# Tuning a nanobody against a freshwater metagenome protein

The target is an unannotated protein from a freshwater metagenome, possibly a single domain of it.

Target sequence: MLRKGEVVFSGPIEELLFAQKPTIIVKTEVLADLEKIVAIAQAAGHPAVIRHEEAHIEGPHEWASTLNRSAFEAGIVLSQLNPTMPNLEETFFEMTGAR

Starting nanobody, numbered sequentially along the chain: QVQLQESGGGLVQPGGSLRLSCAASGLISSDSVMSWYRQAPGKERELVATTGSDGSRTQYADSVKGRFTISRDNAKNTVSLQMNSLKPEDTAVYYCNLFQIEYDEVHDYWGQGTQVTVSS

Predicted structure:
């Protein structure tokens, strides 16, 4: 009897799990400094966007210490620096543009 | 290596308008951030408005929201500040700022400032 191939792991859910990317969430004491955080990240080759008064940076979690040092050298006070993995639902919406 | 020159300051009555302009010359990064700051006598320099590299994201100090508009023209490497409904409290020297990363180092560039005086 043939086992059904990837029925459990076929389809969008498995691809979403493999497409998850380490993220660093940043808040700054001065809201306008988020633009500078995005500039720092993008200059280092890390895609970044601002959502809900947070910078969402795609990069390895180890880069958080480098970001923290760069922010300090730029005179930027961080109020939050949070390495995270987006949950499955959030990853799906970002990949597809769906809400 | 980047030079900033502000213009458009002057004396204006309360309720009036001014438009400040800042021309940047030199090598401008595609990720640069441009801002306007101001400093009144005896006070610390404060952020007025900032815009990201493509001009679509903007942030304003609460004291100027709804009255001031920052805009950026990347073809001319200029940033402008439209100031409407001016108040005596807006009297200050206004400075253009450009922030960018060059060879993995942070660089802040400042203009020499332009005076805005709001007085009856």
């Amino acid at each position: 009897m043939l086992r059904k191939g990837e029925v459990v792991f076929s389809g969008p859910i498995e691809e979403l799990l493999f497409a998850q990317k380490p993220t660093i969430i940043v808040k700054t004491e001065v809201l306008a400094d988020l633009e500078k955080i995005v500039a720092i990240a993008q200059a280092a080759g890390h895609p970044a966007v601002i959502r809900h008064e947070e910078a969402h940076i795609e990069g390895p979690h180890e880069w958080a210490s480098t970001l923290n040092r760069s922010a300090f050298e730029a005179g930027i006070v961080l109020s939050q620096l949070n390495p995270t993995m987006p949950n499955l639902e959030e990853t799906f919406f970002e990949m597809t543009g769906a809400r | 290596q980047v030079q900033l020159q502000e213009s458009g300051g002057g004396l204006v009555q309360p309720g009036g308008s001014l438009r400040l302009s800042c021309a940047a010359s030199g090598l401008i990064s595609s990720d640069s951030v441009m801002s306007w700051y101001r400093q009144a006598p005896g006070k610390e320099r404060e952020l007025v408005a900032t815009t990201g590299s493509d001009g679509s994201r903007t942030q304003y100090a609460d004291s100027v929201k709804g009255r001031f508009t920052i805009s950026r023209d990347n073809a001319k490497n200029t940033v402008s500040l439209q100031m409407n409904s001016l108040k005596p409290e807006d009297t200050a020297v206004y400075y253009c700022n450009l922030f960018q990363i060059e060879y993995d180092e942070v660089h802040d560039y400042w203009g020499q400032g332009t005076q805005v005086t709001v007085s009856s």

All structures and effects here are computed rather than measured, with each outcome drawn from a comparison of predicted interfaces.

## Step 1: D31S and V33P

If the binder undergoes D31S and V33P, its complex with the target is predicted to form less readily. Both sit in CDR1. In the template, our running best design, Asp31 rests against the target's Ala39 and Gln42, and Val33 against its Glu35 and Lys36. The variant has no reliable placement. Serine may be too short, or proline may distort the backbone. The template stays.

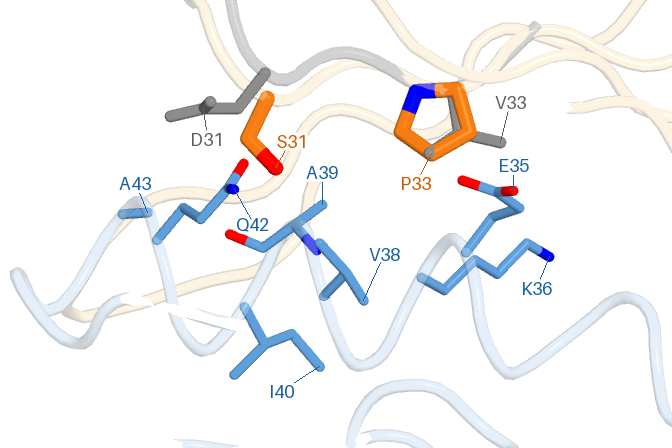
V33P and D31S laid onto the template's pose near target Glu35, Lys36, Ala39 and Gln42, with old side chains gray, new ones orange and target residues blue. Only one of the repeated predictions is pictured each time, with dashes for its possible hydrogen bonds; the text counts only contacts that most of the models share.

## Step 2: Q59I and F99Q

Once Q59I and F99Q are introduced, the predicted interaction weakens. Gln59 in CDR2 touches the target's Leu31 and Ala32, while Phe99 in CDR3 covers its Lys36, Ala39, Ile40 and Ala74. No convincing pose emerges. Putting a polar amide on that largely hydrophobic patch is a plausible cost, though Q59I could contribute. Neither is kept.

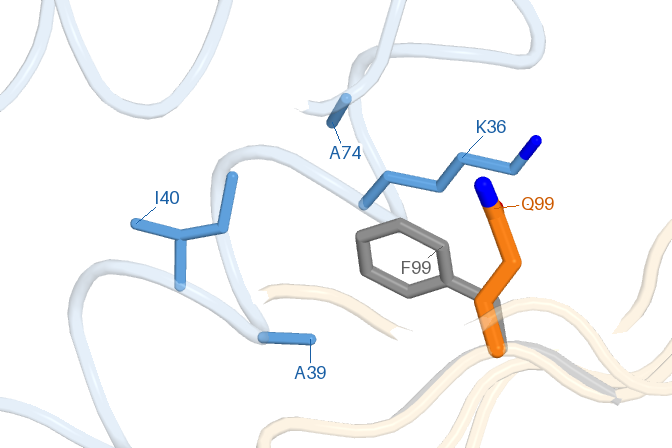
F99Q overlaid on the template's pose, beside target Lys36, Ala39, Ile40 and Ala74.

## Step 3: T50F

Owing to T50F, the modelled complex weakens. Thr50 in CDR2 lies against the target's Ala32, and with phenylalanine there the docking becomes uncertain. An alanine on a helix allows a close approach, so a large ring may simply not fit. Threonine stays.

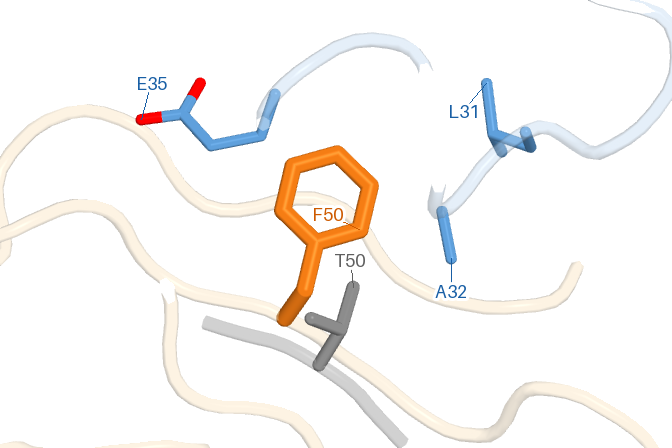
T50F near target Leu31, Ala32 and Glu35.

## Step 4: V33F and Q59I

With V33F and Q59I, the complex is expected to form less readily. Val33 normally meets the target's Glu35 and Lys36, and Gln59 its Leu31 and Ala32, but this variant finds no dependable pose. Phenylalanine could crowd the helix. However, Q59I also appears in step 2, so either mutation may be responsible. Both are dropped.

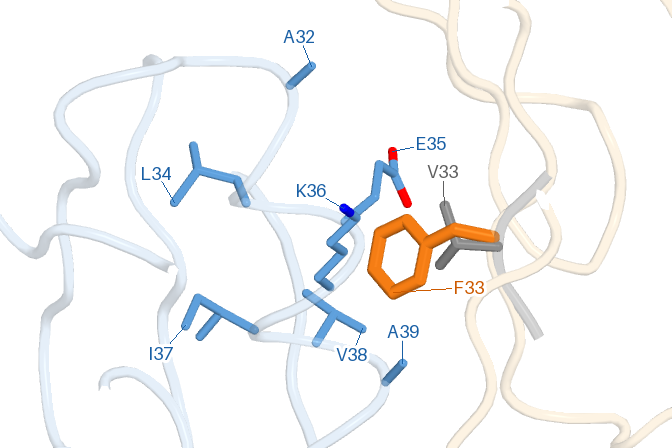
V33F overlaid on the template's pose, beside target residues including Ala32, Glu35, Lys36 and Ala39.

## Step 5: D31E, T50Y and I101T

Once D31E, T50Y and I101T are in place, the computed interaction weakens. They alter the residues facing the target's Ala39 and Gln42, its Ala32, and its Ile40 and Ala43, respectively. The new pose is too uncertain to read. Tyrosine is a suspect, since the similar phenylalanine loses on its own at position 50. The template is unchanged.

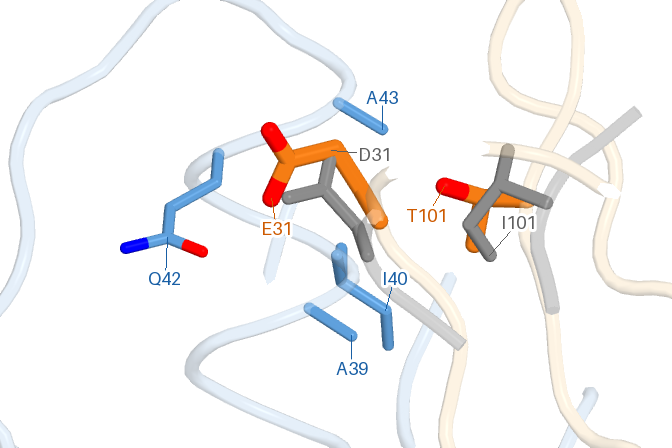
D31E and I101T near target Ala39, Ile40, Gln42 and Ala43.

## Step 6: I101T and V106P

Owing to I101T and V106P, the predicted complex strengthens. In CDR3, Thr101 keeps the target's Ala43 but gives up the packing isoleucine had with Ile40. Pro106 meets the target's Glu73 as well as Ala74, which valine already touched. Elsewhere, the binder's Asp108 gains a salt bridge to target Lys36, while Asp31 loses target Ala39 and Val33 loses Lys36.

Proline may steady the loop in a shape that suits the new charge pair, although the two mutations cannot be separated. This becomes the template.

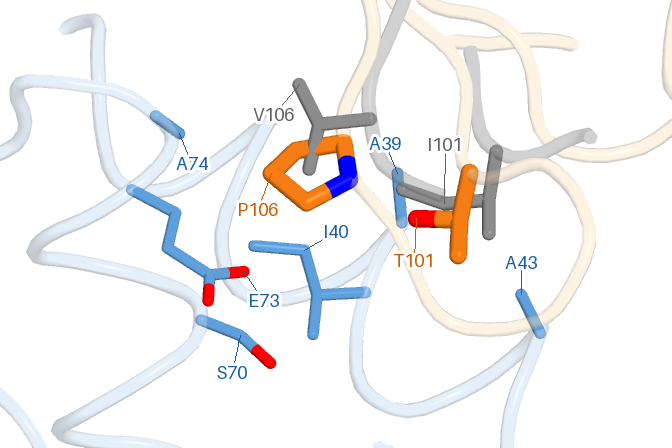
V106P and I101T beside target Ile40, Ala43, Glu73 and Ala74.

## Step 7: N97L and D104G

If the binder undergoes N97L and D104G, the complex is predicted to form far less readily, with no trustworthy pose. In the template, Asn97 has no consistent contact with the target and Asp104 only grazes its Ser70, so contacts do not explain the loss. Both may help shape CDR3, which glycine could loosen. Neither mutation is carried forward.

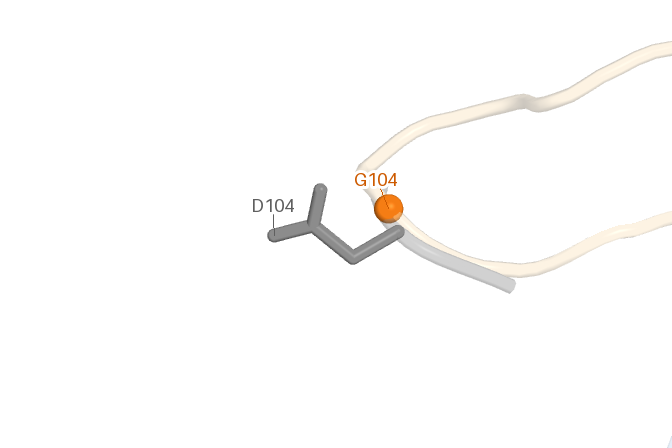
D104G overlaid on the template's pose, with no target residue close enough to draw.

## Step 8: D31H

Once D31H is introduced, the modelled interaction strengthens greatly. Asp31 only leaned on the target's Gln42. His31 keeps that packing, adds a hydrogen bond to Gln42 and reaches target Ala43, although the binder's Gln59 slips off Ala32. A ring with polar nitrogens seems well suited to a spot where an amide adjoins a methyl group. His31 joins the template.

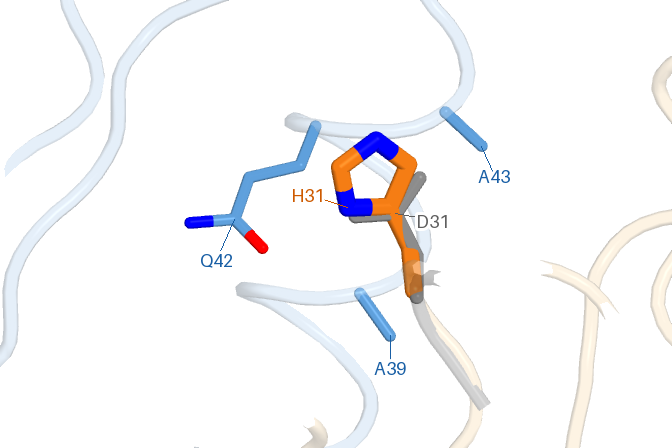
D31H beside target Ala39, Gln42 and Ala43.

## Step 9: G52S, R57S and D108I

Owing to G52S, R57S and D108I, the predicted complex weakens sharply and has no settled pose. In the template, Arg57 in CDR2 forms a salt bridge with the target's Glu35 and lies against its strand residue Ile50. Asp108 pairs with target Lys36, and Gly52 just brushes Glu35. Removing both charged partners is the likely cost, though their shares are unknown. The template stands.

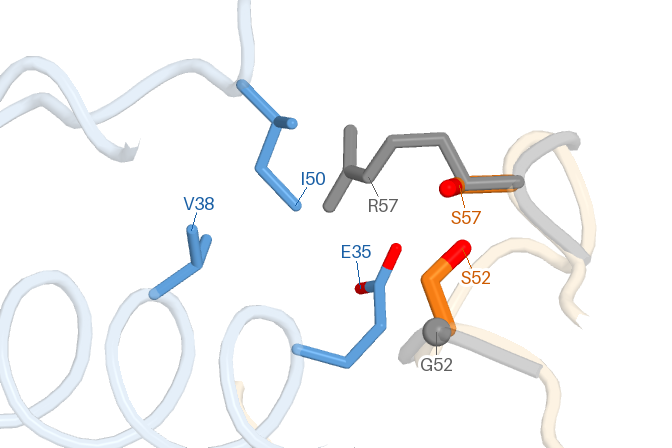
R57S and G52S overlaid on the template's pose, near target Glu35, Val38 and Ile50.

## Step 10: F99R

With F99R alone, the complex is expected to form much less readily. Phe99 lies against the target's Lys36, Ile40 and Ala74, and the arginine variant cannot be placed with confidence. Arginine would bring a positive charge onto a hydrophobic patch right beside a lysine, which probably makes it a poor substitute for the ring. Phe99 stays.

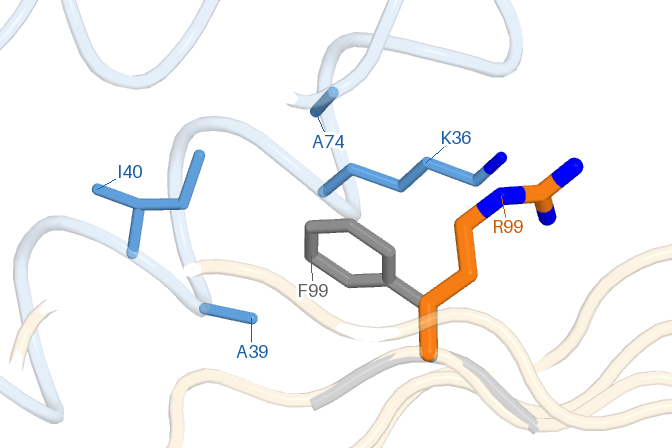
F99R overlaid on the template's pose, beside target Lys36, Ala39, Ile40 and Ala74.

## Step 11: F99D and T101V

Once F99D and T101V are introduced, the computed interaction weakens greatly, leaving no reliable pose. Aspartate might seem a partner for the target's Lys36, but it cannot cover Ile40 and Ala74 as Phe99 does. With both charges now losing here, nonpolar coverage looks like the requirement. The effect of valine replacing Thr101, next to target Ala43, remains unknown. Both are discarded.

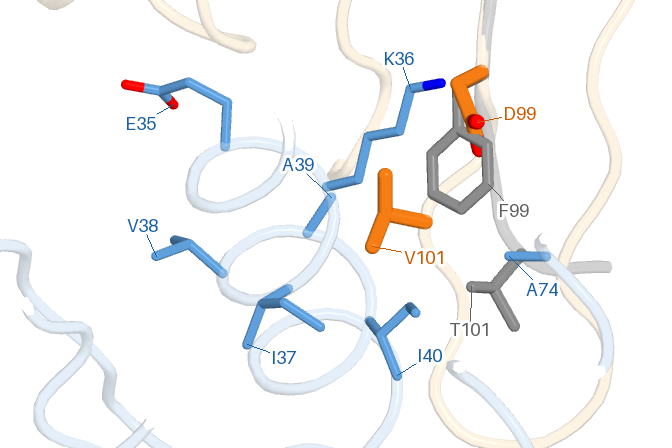
F99D and T101V overlaid on the template's pose, near target Lys36, Ala39, Ile40 and Ala74.

## Step 12: H31Y, T50I and E105R

Owing to H31Y, T50I and E105R, the predicted complex strengthens. Tyr31 loses histidine's hydrogen bond but still lies against the target's Gln42 and Ala43. The binder's new Ile50 extends threonine's contact with target Ala32 to Glu35, and Gln59 regains Ala32. In CDR3, Glu105 had no lasting contact, whereas Arg105 grazes target Glu73.

Isoleucine keeps threonine's branching while adding nonpolar surface, and arginine offers a complementary charge. Any of the three could drive the gain, and all enter the template.

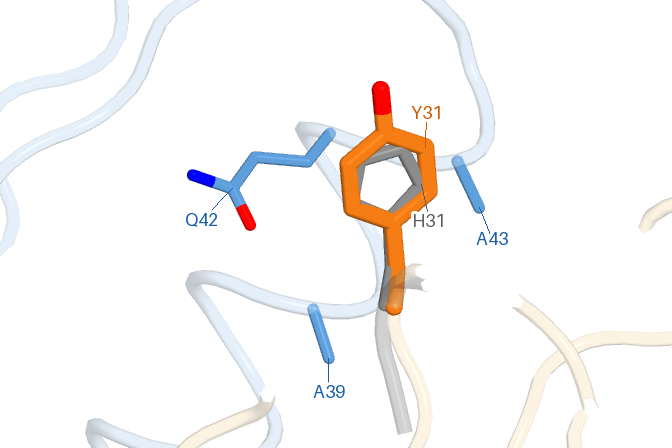
H31Y beside target Ala39, Gln42 and Ala43.

## Step 13: R57L, F99L and T101R

If the binder undergoes R57L, F99L and T101R, the complex is predicted to form far less readily. Leu57 cannot reproduce arginine's salt bridge to the target's Glu35, and Leu99 lacks the flat ring that covered Lys36, Ile40 and Ala74. Arg101 puts a long, charged chain where threonine only skimmed target Ile40 and Ala43. Without a dependable pose, all three remain suspects, and none is kept.

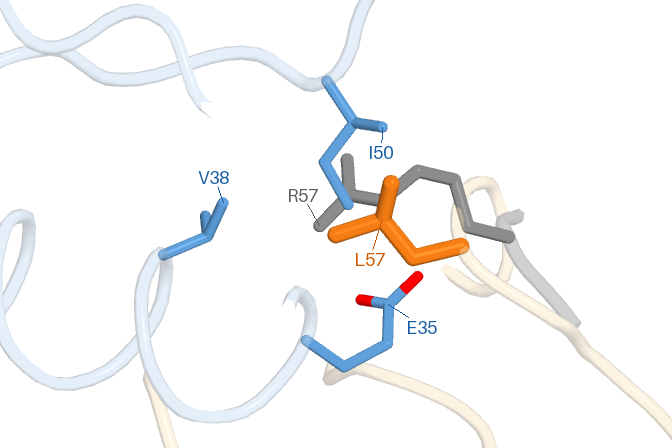
R57L overlaid on the template's pose, near target Glu35, Val38 and Ile50.

## Step 14: T101I and P106R

Once T101I and P106R are introduced, the modelled interaction weakens. Ile101 restores packing against the target's Ile40 and Ala43. Arg106 makes a hydrogen bond to target Ser70 but abandons proline's contacts with Glu73 and Ala74. The new contacts apparently do not make up for proline's fit or stiffness, though a cost from isoleucine cannot be excluded. The template keeps Thr101 and Pro106.

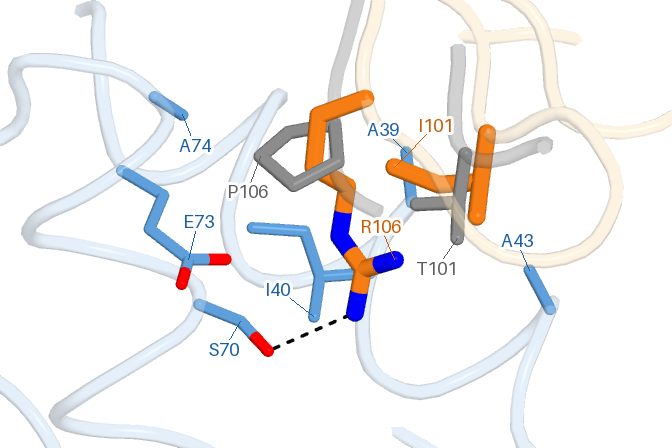
P106R and T101I beside target Ile40, Ala43, Ser70, Glu73 and Ala74.

## Step 15: S30R

With S30R, the predicted complex stays about as strong as before. Neither serine nor arginine at this CDR1 position holds a contact with the target. Even next door to Tyr31, an added charge seems to do little without a partner. Ser30 is retained.

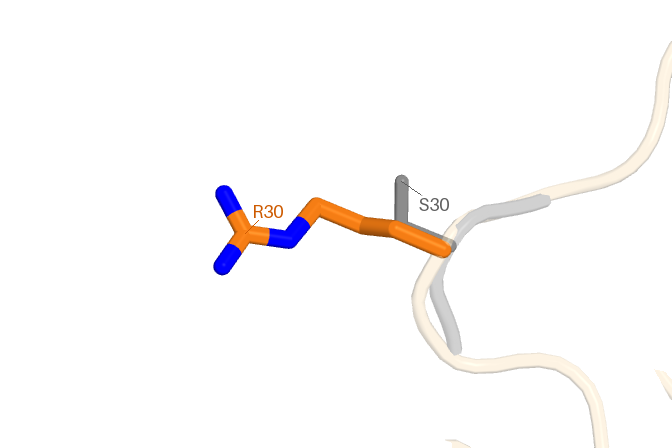
S30R, with no target residue close enough to draw.

## Step 16: I50L and F99V

If the binder undergoes I50L and F99V, the complex is expected to form much less readily, and its pose becomes uncertain. Leucine shifts the branch point of the side chain facing the target's Ala32 and Glu35. Valine is hydrophobic but probably too short to span target Lys36, Ile40 and Ala74. That fits the other losses at position 99, although leucine may share the blame. Both are dropped.

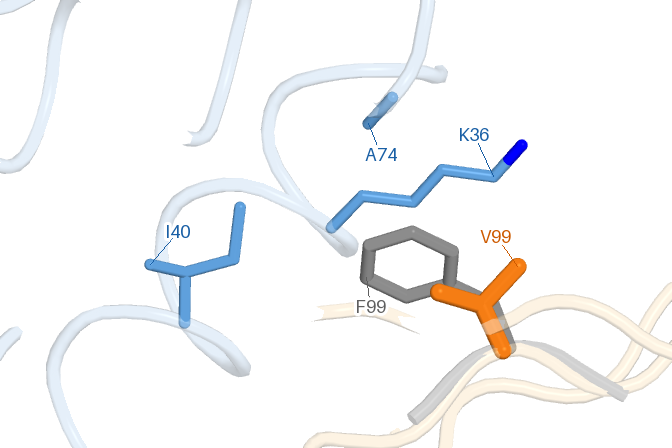
F99V overlaid on the template's pose, beside target Lys36, Ile40 and Ala74.

## Step 17: G55P

Once G55P is introduced, the computed interaction persists essentially unaltered. This CDR2 position makes no steady contact with the target as either glycine or proline. The loop appears to tolerate the stiffer residue without profiting from it, so the template keeps Gly55.

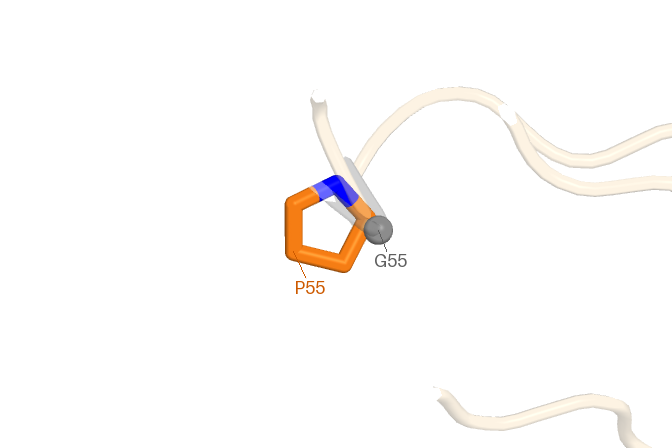
G55P, with no target residue near enough to be shown.

## Step 18: Y31D, Q100M and R105E

Owing to Y31D, Q100M and R105E, the predicted complex weakens sharply. Asp31 still touches the target's Gln42 but loses tyrosine's reach to Ala43. Glu105 puts a negative charge near target Glu73, which arginine had grazed. Position 100 in CDR3 has no steady contact as glutamine or methionine. The lost ring and the charge repulsion are the likely causes, in line with steps 8 and 12. The template stays.

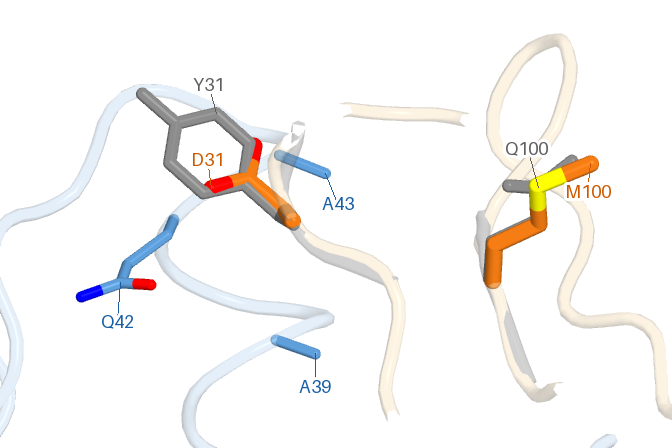
Y31D and Q100M, with target Ala39, Gln42 and Ala43.

## What this target wants from a binder

The best design is the one from step 12, carrying D31Y, T50I, I101T, E105R and V106P relative to the start. It is predicted to bind far better than the starting nanobody, with a confidently modelled interface.

Final sequence: QVQLQESGGGLVQPGGSLRLSCAASGLISSYSVMSWYRQAPGKERELVAITGSDGSRTQYADSVKGRFTISRDNAKNTVSLQMNSLKPEDTAVYYCNLFQTEYDRPHDYWGQGTQVTVSS

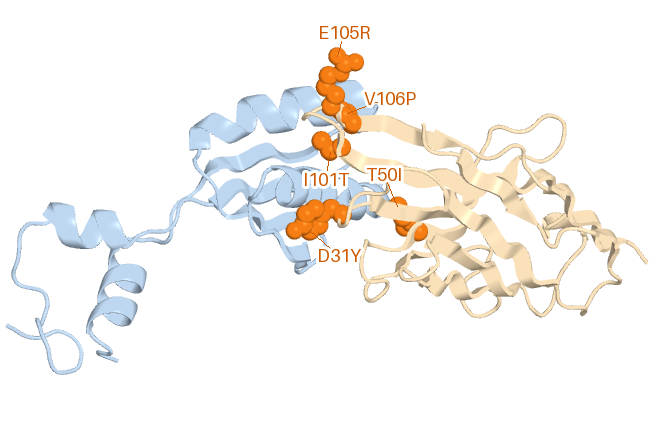
The whole final complex, with the target pale blue, the binder pale orange and side chains that differ from the start as orange spheres.

The predictions favor a binder that covers the target's helical face from Leu31 to Ala43 and reaches over to Glu73 and Ala74. Binder position 99 prefers phenylalanine against target Lys36, Ile40 and Ala74. Every variant replacing it loses, though only arginine is tested alone. Position 31 favors a ring against target Gln42 and Ala43: histidine gives the clearest single gain, and tyrosine serves in the best design.

Close to the helix, compact side chains are favored, with the binder's Ile50 on target Ala32 and Glu35, and Val33 on Glu35. Gln59 adds packing against target Leu31 and Ala32, and Pro106, alongside Thr101, suits the Glu73 and Ala74 edge.

Charges are best matched: binder Arg57 with target Glu35, Asp108 with Lys36 and, more tentatively, Arg105 near Glu73. The predictions argue against aromatic bulk at binder position 50, charged or small residues at 99, and removing the salt bridges. They also counsel care with Asn97 and Asp104 in CDR3, where changing both is costly despite their having almost no contact with the target.